# Shaping a minibinder for a uracil-DNA glycosylase-like protein

Our target is a uracil-DNA glycosylase-like domain-containing protein from the Terrabacteria group, possibly a single domain of it. The site is a helical stretch with flanking loops, where hydrophobic side chains lie among charged ones.

Here is the target sequence: MKSKTEKLCHPLMPVWNEASKILILGTFPSVKSRETAFYYGNPRNRFWEVLAALLREPCPQEVSQKKEFLLKHGIAVFDVLKSCEIKGSSDASIRKPEPNDFSEIFRAAKIRAVFTNGKKAYEYYTRYCLADTGRESVCLPSTSPANAAVSLEKLIAAWTVVLQALQEK

We start from this helical minibinder of 86 residues: SDEAKRKAFLKIYRGLTEEEKQAVKEGFRAARKTPEARREFLASFRRLAERVAAENGFSEETVELAVELMYNGLVPFMTPAELDAR

This is the structural model for those sequences.
Amino acid sequence: MKSKTEKLCHPLMPVWNEASKILILGTFPSVKSRETAFYYGNPRNRFWEVLAALLREPCPQEVSQKKEFLLKHGIAVFDVLKSCEIKGSSDASIRKPEPNDFSEIFRAAKIRAVFTNGKKAYEYYTRYCLADTGRESVCLPSTSPANAAVSLEKLIAAWTVVLQALQEK
Amino acid sequence: SDEAKRKAFLKIYRGLTEEEKQAVKEGFRAARKTPEARREFLASFRRLAERVAAENGFSEETVELAVELMYNGLVPFMTPAELDAR
Repeated sequence: MKSKTEKLCHPLMPVWNEASKILILGTFPSVKSRETAFYYGNPRNRFWEVLAALLREPCPQEVSQKKEFLLKHGIAVFDVLKSCEIKGSSDASIRKPEPNDFSEIFRAAKIRAVFTNGKKAYEYYTRYCLADTGRESVCLPSTSPANAAVSLEKLIAAWTVVLQALQEK
Repeated sequence: SDEAKRKAFLKIYRGLTEEEKQAVKEGFRAARKTPEARREFLASFRRLAERVAAENGFSEETVELAVELMYNGLVPFMTPAELDAR
């Protein structure tokens, strides 16, 4: 009946270059994002819509447009966890989390601010990454469909700190 | 709580010199590799945290929370035997 605990490894490369100014971290890519092979691939996730609204641009649709959108605005995207064990039906089943290594990004790009997309990402970053990076993160309300009770308008307003960090000199 | 540990760690970390911050980063990465490096690193970080706390009037609880944050960051790299010995 119950599936075995399964170790999953993060299958996506981070999106960044030396011109990146901020880093936005989720916890681990969703099933849909892993199936579509790109970040925030669930059409019900509001990540792209929120950023498009903040930056006053059309919401990108294709993977190549999404990559270009991030890079031209100085936005790096990755996740907190490199790997973890997951028990198939449990909503709290993440075990043995292993953090990603952000040192190449921080060395090669002048990252002004680190943002965590949702409380789970914030908690895992604080617990497993902060000691390694010495960089605090700013917790943002999640763009995940699990956080749909927050209106889009309130979500965009809470994410304005992202725009402020991008506009900083 | 994780928030209390974060605040304590940042208080300690901000009181370190740039050379000490670099040493802490290097020591933490070495501590991922072996139990001996972990024990040595945690003891060394505690000494730094105690000095920073004394200089700034931070409590012993601040030191303990900062050390606990460091310990928690190493848990993913510990063997089951290490976790059981605790």

Every structure and effect here comes from computational prediction, so real binding may differ. We rank each mutant against the template, meaning the best design so far.

## Helix 1 and the target's helical face

We begin with R6I in binder helix 1, and predicted affinity rises. Arg6 hydrogen-bonds to target Tyr122, forms a salt bridge with Glu136, and rests against Thr126 and Leu130. Isoleucine keeps only the packing, which suggests that the polar links are dispensable. Elsewhere, helix 1 loses further polar contacts, while binder Lys25, Arg32 and Phe77 gain packing. This mutant becomes the template.

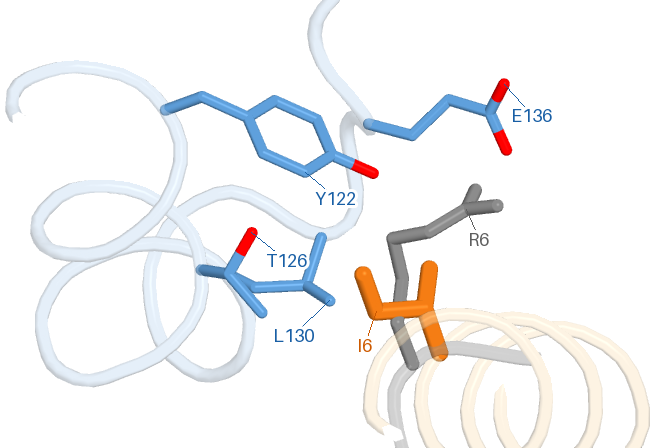
R6I, with the old side chain gray, the new one orange, and target Tyr122, Thr126, Leu130 and Glu136 blue. Only one of the repeated predictions is pictured each time, with dashes for its possible hydrogen bonds; the description keeps to bonds found in a majority of the models.

Further along the helix, Y13N sends computed binding sharply down. Tyr13 lies against target Gly134, and with asparagine the binder has no reliable placement. A small amide probably cannot cover the surface that a ring does.

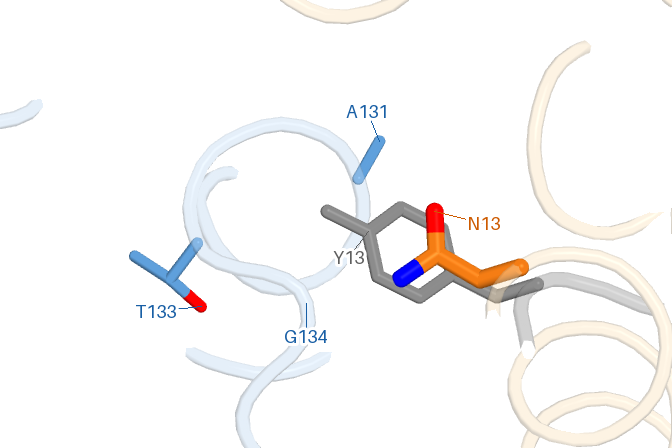
Y13N beside target Ala131, Thr133 and Gly134.

The swap I6L is predicted to destabilize the complex greatly. Ile6 touches target Thr126 and Leu130, whereas its isomer leaves the binding mode uncertain. Side-chain shape may matter, but we have no new contacts to show how.

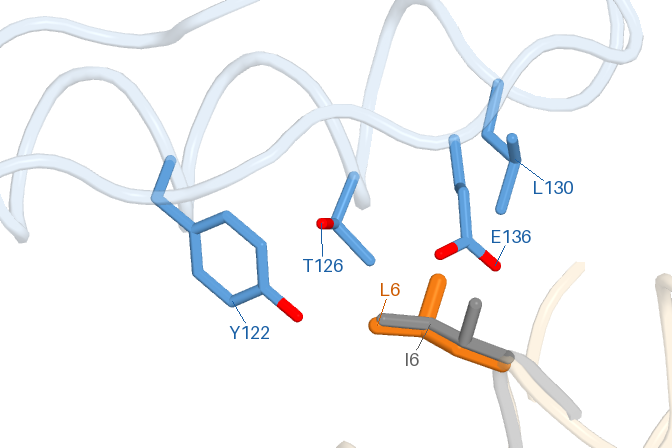
I6L laid onto the earlier pose, near target Tyr122, Thr126, Leu130 and Glu136.

## Packing by helices 4 and 1

With P76V in helix 4, the modelled interaction gets much weaker. Pro76 nestles against target Pro97 and Tyr128, and the valine mutant finds no convincing pose. Proline's compact ring, or the backbone shape it imposes, may be needed here.

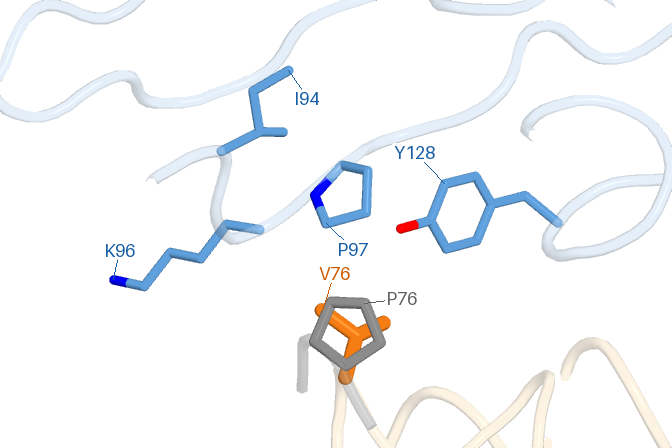
P76V among target Ile94, Lys96, Pro97 and Tyr128.

Next come I6K, F9Y and L10F together, and predicted affinity falls steeply. The original helix 1 residues cover target Thr126, Leu130, Ala131 and Glu136, while the mutant cannot be placed with confidence. Added polarity or bulk could be responsible, though we cannot single out a swap.

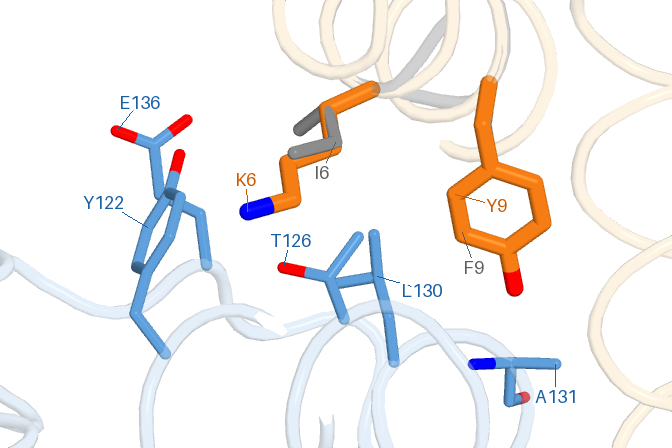
I6K and F9Y laid onto the earlier pose, near target Thr126, Leu130 and Ala131.

Combining D2Y, L10N and Y13L makes computed binding go far down. Binder Asp2 has no steady partner in this template, but Leu10 meets target Glu136 and Tyr13 meets Gly134. No dependable pose emerges, perhaps because that packing is disturbed. Our template still carries only R6I.

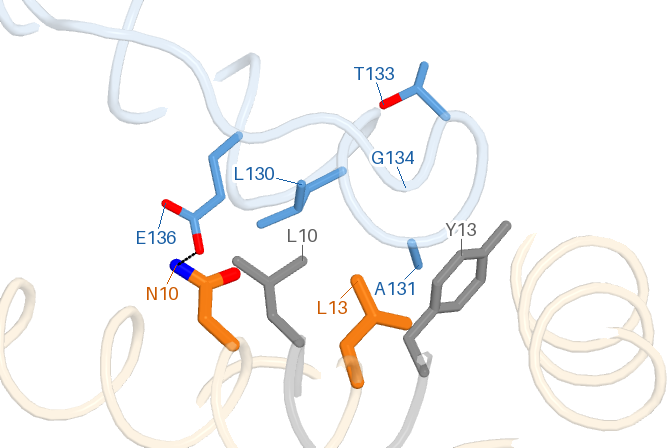
L10N and Y13L near target Leu130, Gly134 and Glu136.

## Around target Arg127

N72D, in helix 4, is predicted to stabilize the complex greatly. Asn72 makes no lasting contact, whereas aspartate settles against target Arg127, whose positive charge plausibly favors an acid.

The binder also shifts. Its Asp2 forms a salt bridge with Arg127, despite approaching the like-charged target Glu123. Binder Ile6 trades Leu130 for Glu123, Phe9 leaves Ala131, and Tyr13 moves from Gly134 to Leu130. The benefit may therefore extend beyond one contact. We carry N72D forward.

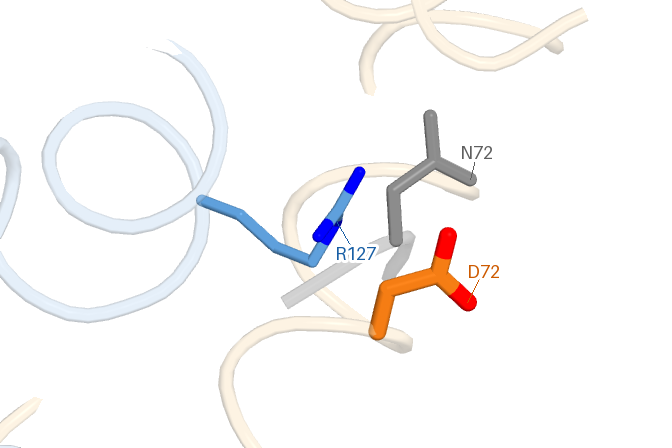
N72D next to target Arg127.

On this template, L10M, Y13Q and L69F make the modelled interaction much weaker. Met10 adds contact with target Leu130, and Phe69 in helix 4 adds Thr126 and a backbone hydrogen bond with Arg127. However, binder positions 9 and 13 both let go of Leu130, and Asp2 loses its salt bridge. The new contacts apparently do not make up for the old.

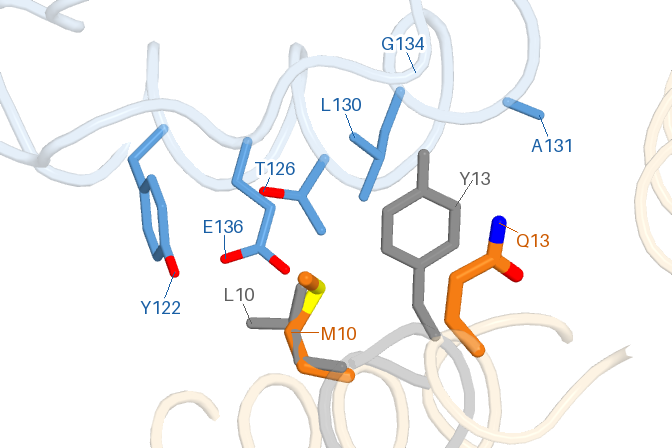
L10M and Y13Q near target Thr126, Leu130, Gly134 and Glu136.

## Helix 2 at target Ala131 and Asp132

Moving to helix 2, F28Y lowers predicted affinity sharply. Phe28 sits against target Ala131 and Asp132. With tyrosine the pose shifts, the ring has no steady partner, and binder Arg32 loses its hydrogen bond to the backbone of target Tyr128. The extra hydroxyl may be hard to accommodate.

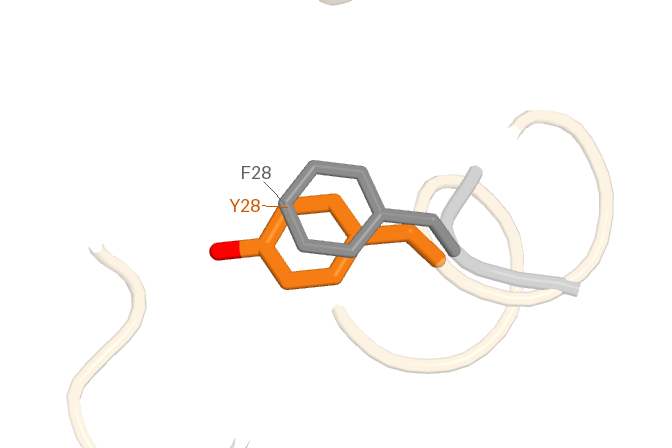
F28Y with the old binder laid onto the new pose, and no target residue near enough to draw.

At the same position, F28L takes computed binding far down. Leucine reaches target Ala131 but misses Asp132, and binder Arg29 and Arg32 each lose a contact with that aspartate. The larger ring may help support its neighbors.

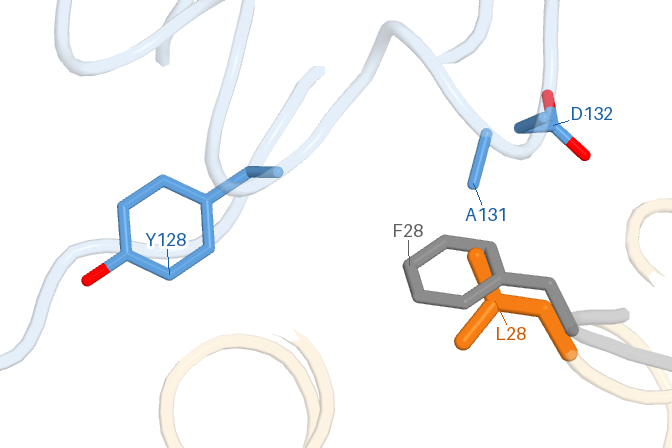
F28L facing target Tyr128, Ala131 and Asp132.

Together, F28Y, R32K and D72Y are predicted to destabilize the complex severely. This time Tyr28 keeps its packing and hydrogen-bonds to the backbone of target Tyr128, while Lys32 retains only the salt bridge to Asp132. Tyr72 still touches target Arg127 but offers no negative charge. That loss is a plausible cost, although the swaps are not separated here.

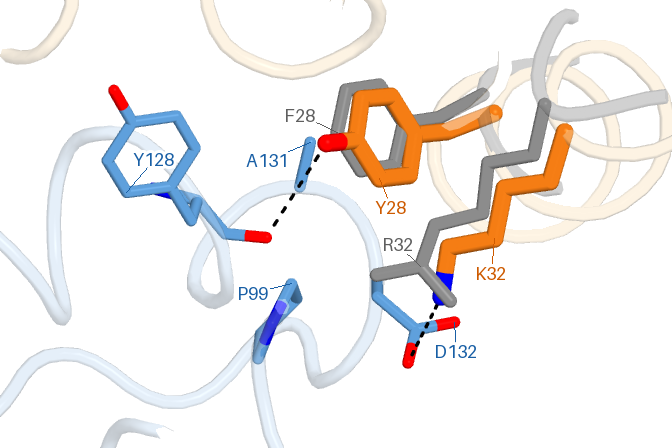
F28Y and R32K with target Pro99, Tyr128, Ala131 and Asp132.

## The charged rim

Near the start of helix 1, D2E makes predicted affinity fall a long way. Glutamate keeps the salt bridge to target Arg127, adds packing there, and remains close to Glu123. Binder Leu10 slips off target Glu136, but these contacts hardly explain so large a drop.

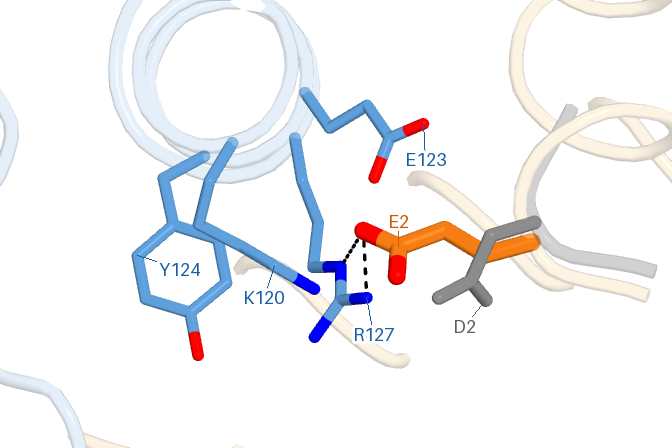
D2E among target Lys120, Glu123, Tyr124 and Arg127.

With E3M, R32K and F77Y, the modelled interaction gets stronger. In helix 1, Glu3 only grazes target Lys119, whereas methionine lies against both Lys119 and Glu123. Lys32 keeps the salt bridge to target Asp132 without arginine's other contacts, and in helix 4, Tyr77 loosens the contact with target Pro99. Replacing an acid near Glu123 with nonpolar packing could help, but the credit belongs to the set. All three swaps enter the template.

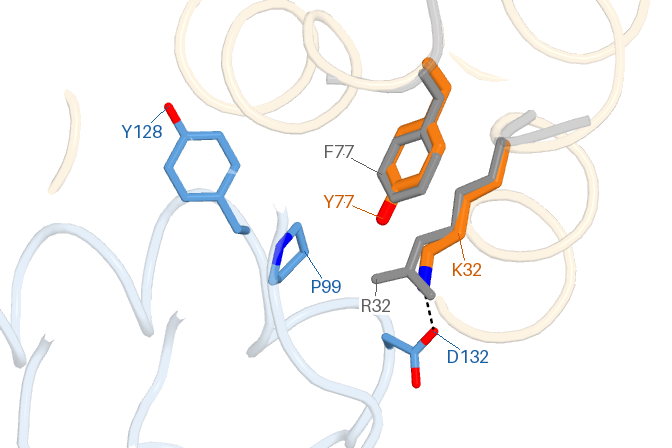
R32K and F77Y near target Pro99, Tyr128 and Asp132.

Back in helix 2, R29Y brings computed binding down. Arg29 holds target Asp132 through packing, a salt bridge and a hydrogen bond to its backbone. Tyrosine merely brushes it, presumably a poor substitute for a positive charge.

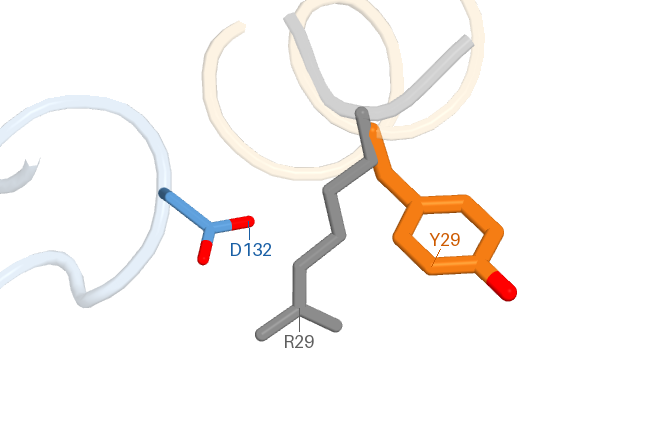
R29Y beside target Asp132.

For R29K, K32H and P76F combined, predicted affinity falls heavily. Lys29 preserves only the salt bridge to target Asp132, and His32, probably mostly neutral, loses its own. Phe76 meets target Glu98 where proline met Tyr128. Either region could contribute to the drop.

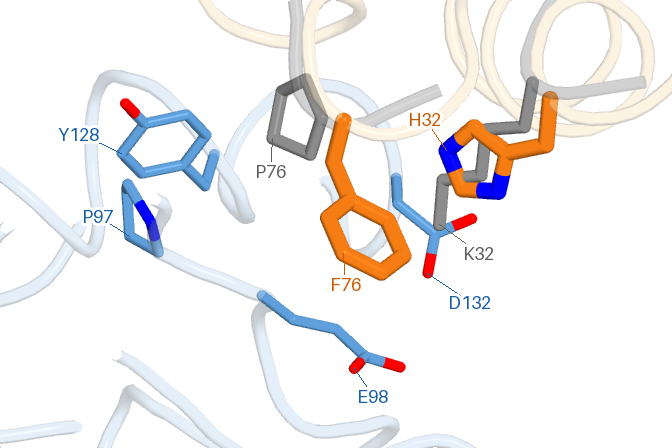
P76F and K32H with target Pro97, Glu98, Tyr128 and Asp132.

## The rings over target Leu130 and Ala131

Y13N returns on the current template, and the modelled interaction gets far weaker. Tyr13 now rests on target Leu130, while asparagine only skims Glu136. Binder Arg14 also loses its packing against that glutamate. In either pose, the small amide seems unable to replace the ring.

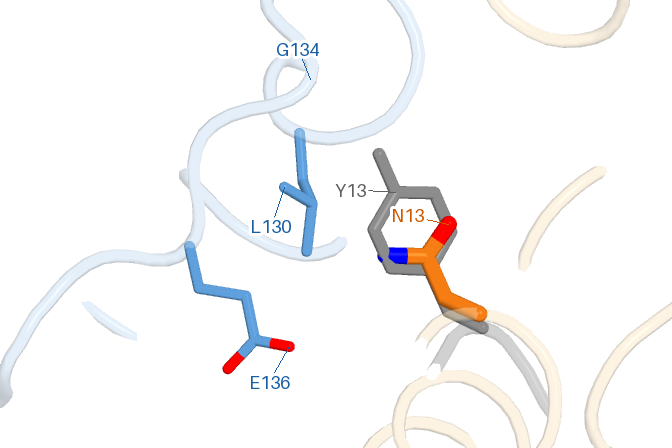
Y13N near target Leu130, Gly134 and Glu136.

F28M is predicted to destabilize the complex substantially. Methionine touches target Ala131 and Asp132 as phenylalanine does, although binder Arg29 loses its packing on Asp132. The contacts explain little, but a flexible chain may fill this space less well than a flat ring.

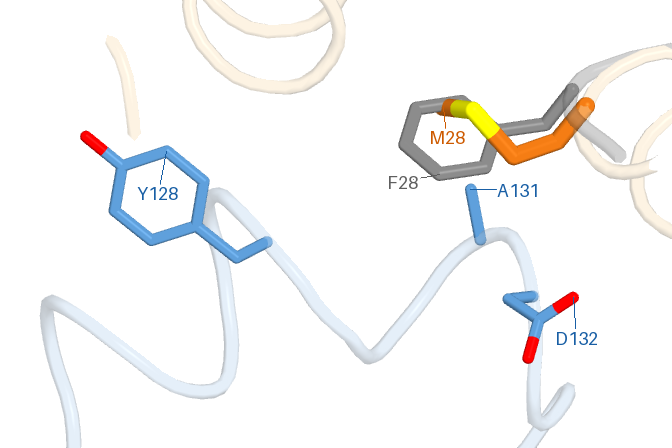
F28M facing target Tyr128, Ala131 and Asp132.

With Y13H, computed binding is essentially unchanged. Histidine preserves the contact with target Leu130, suggesting that a smaller aromatic ring is enough. The template keeps its tyrosine.

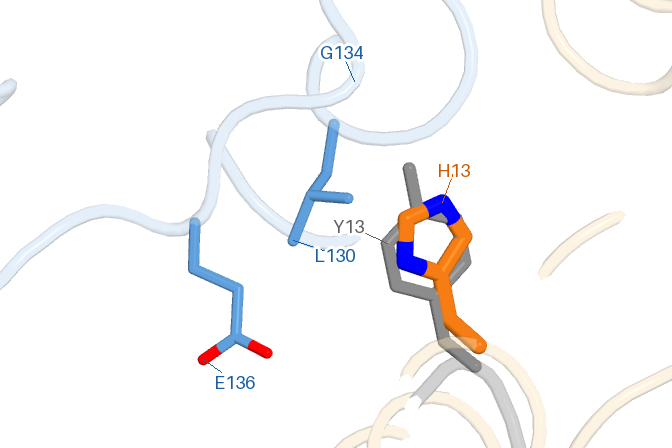
Y13H near target Leu130, Gly134 and Glu136.

## The interface as a whole

The top-ranked design carries E3M, R6I, R32K, N72D and F77Y. Its interface is confidently modelled, and its predicted affinity is far above that of the start.

Here is its sequence: SDMAKIKAFLKIYRGLTEEEKQAVKEGFRAAKKTPEARREFLASFRRLAERVAAENGFSEETVELAVELMYDGLVPYMTPAELDAR

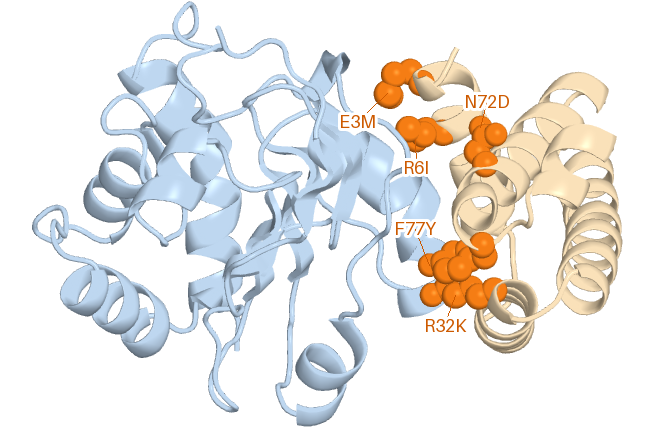
The final complex, with the target pale blue, the binder pale orange, and side chains that differ from the start as orange spheres.

So what does this target want? Along binder helix 1, the predictions favor packing: isoleucine at 6 against target Glu123 and Thr126, and tyrosine or histidine at 13, joining Phe9 over target Leu130. Binder Met3 and Leu10 extend that surface, though neither is tested alone.

In helix 2, they favor phenylalanine at 28 over target Ala131, with arginine at 29 and a positive side chain at 32 facing Asp132. In helix 4, they favor aspartate at 72, sharing target Arg127 with binder Asp2, and proline at 76 against target Tyr128.

The same predictions advise against losing the ring at 13 or removing the charges that face target Arg127 and Asp132. They also caution against trusting chemical resemblance, since D2E, I6L and F28Y all look mild, yet each sharply lowers computed binding.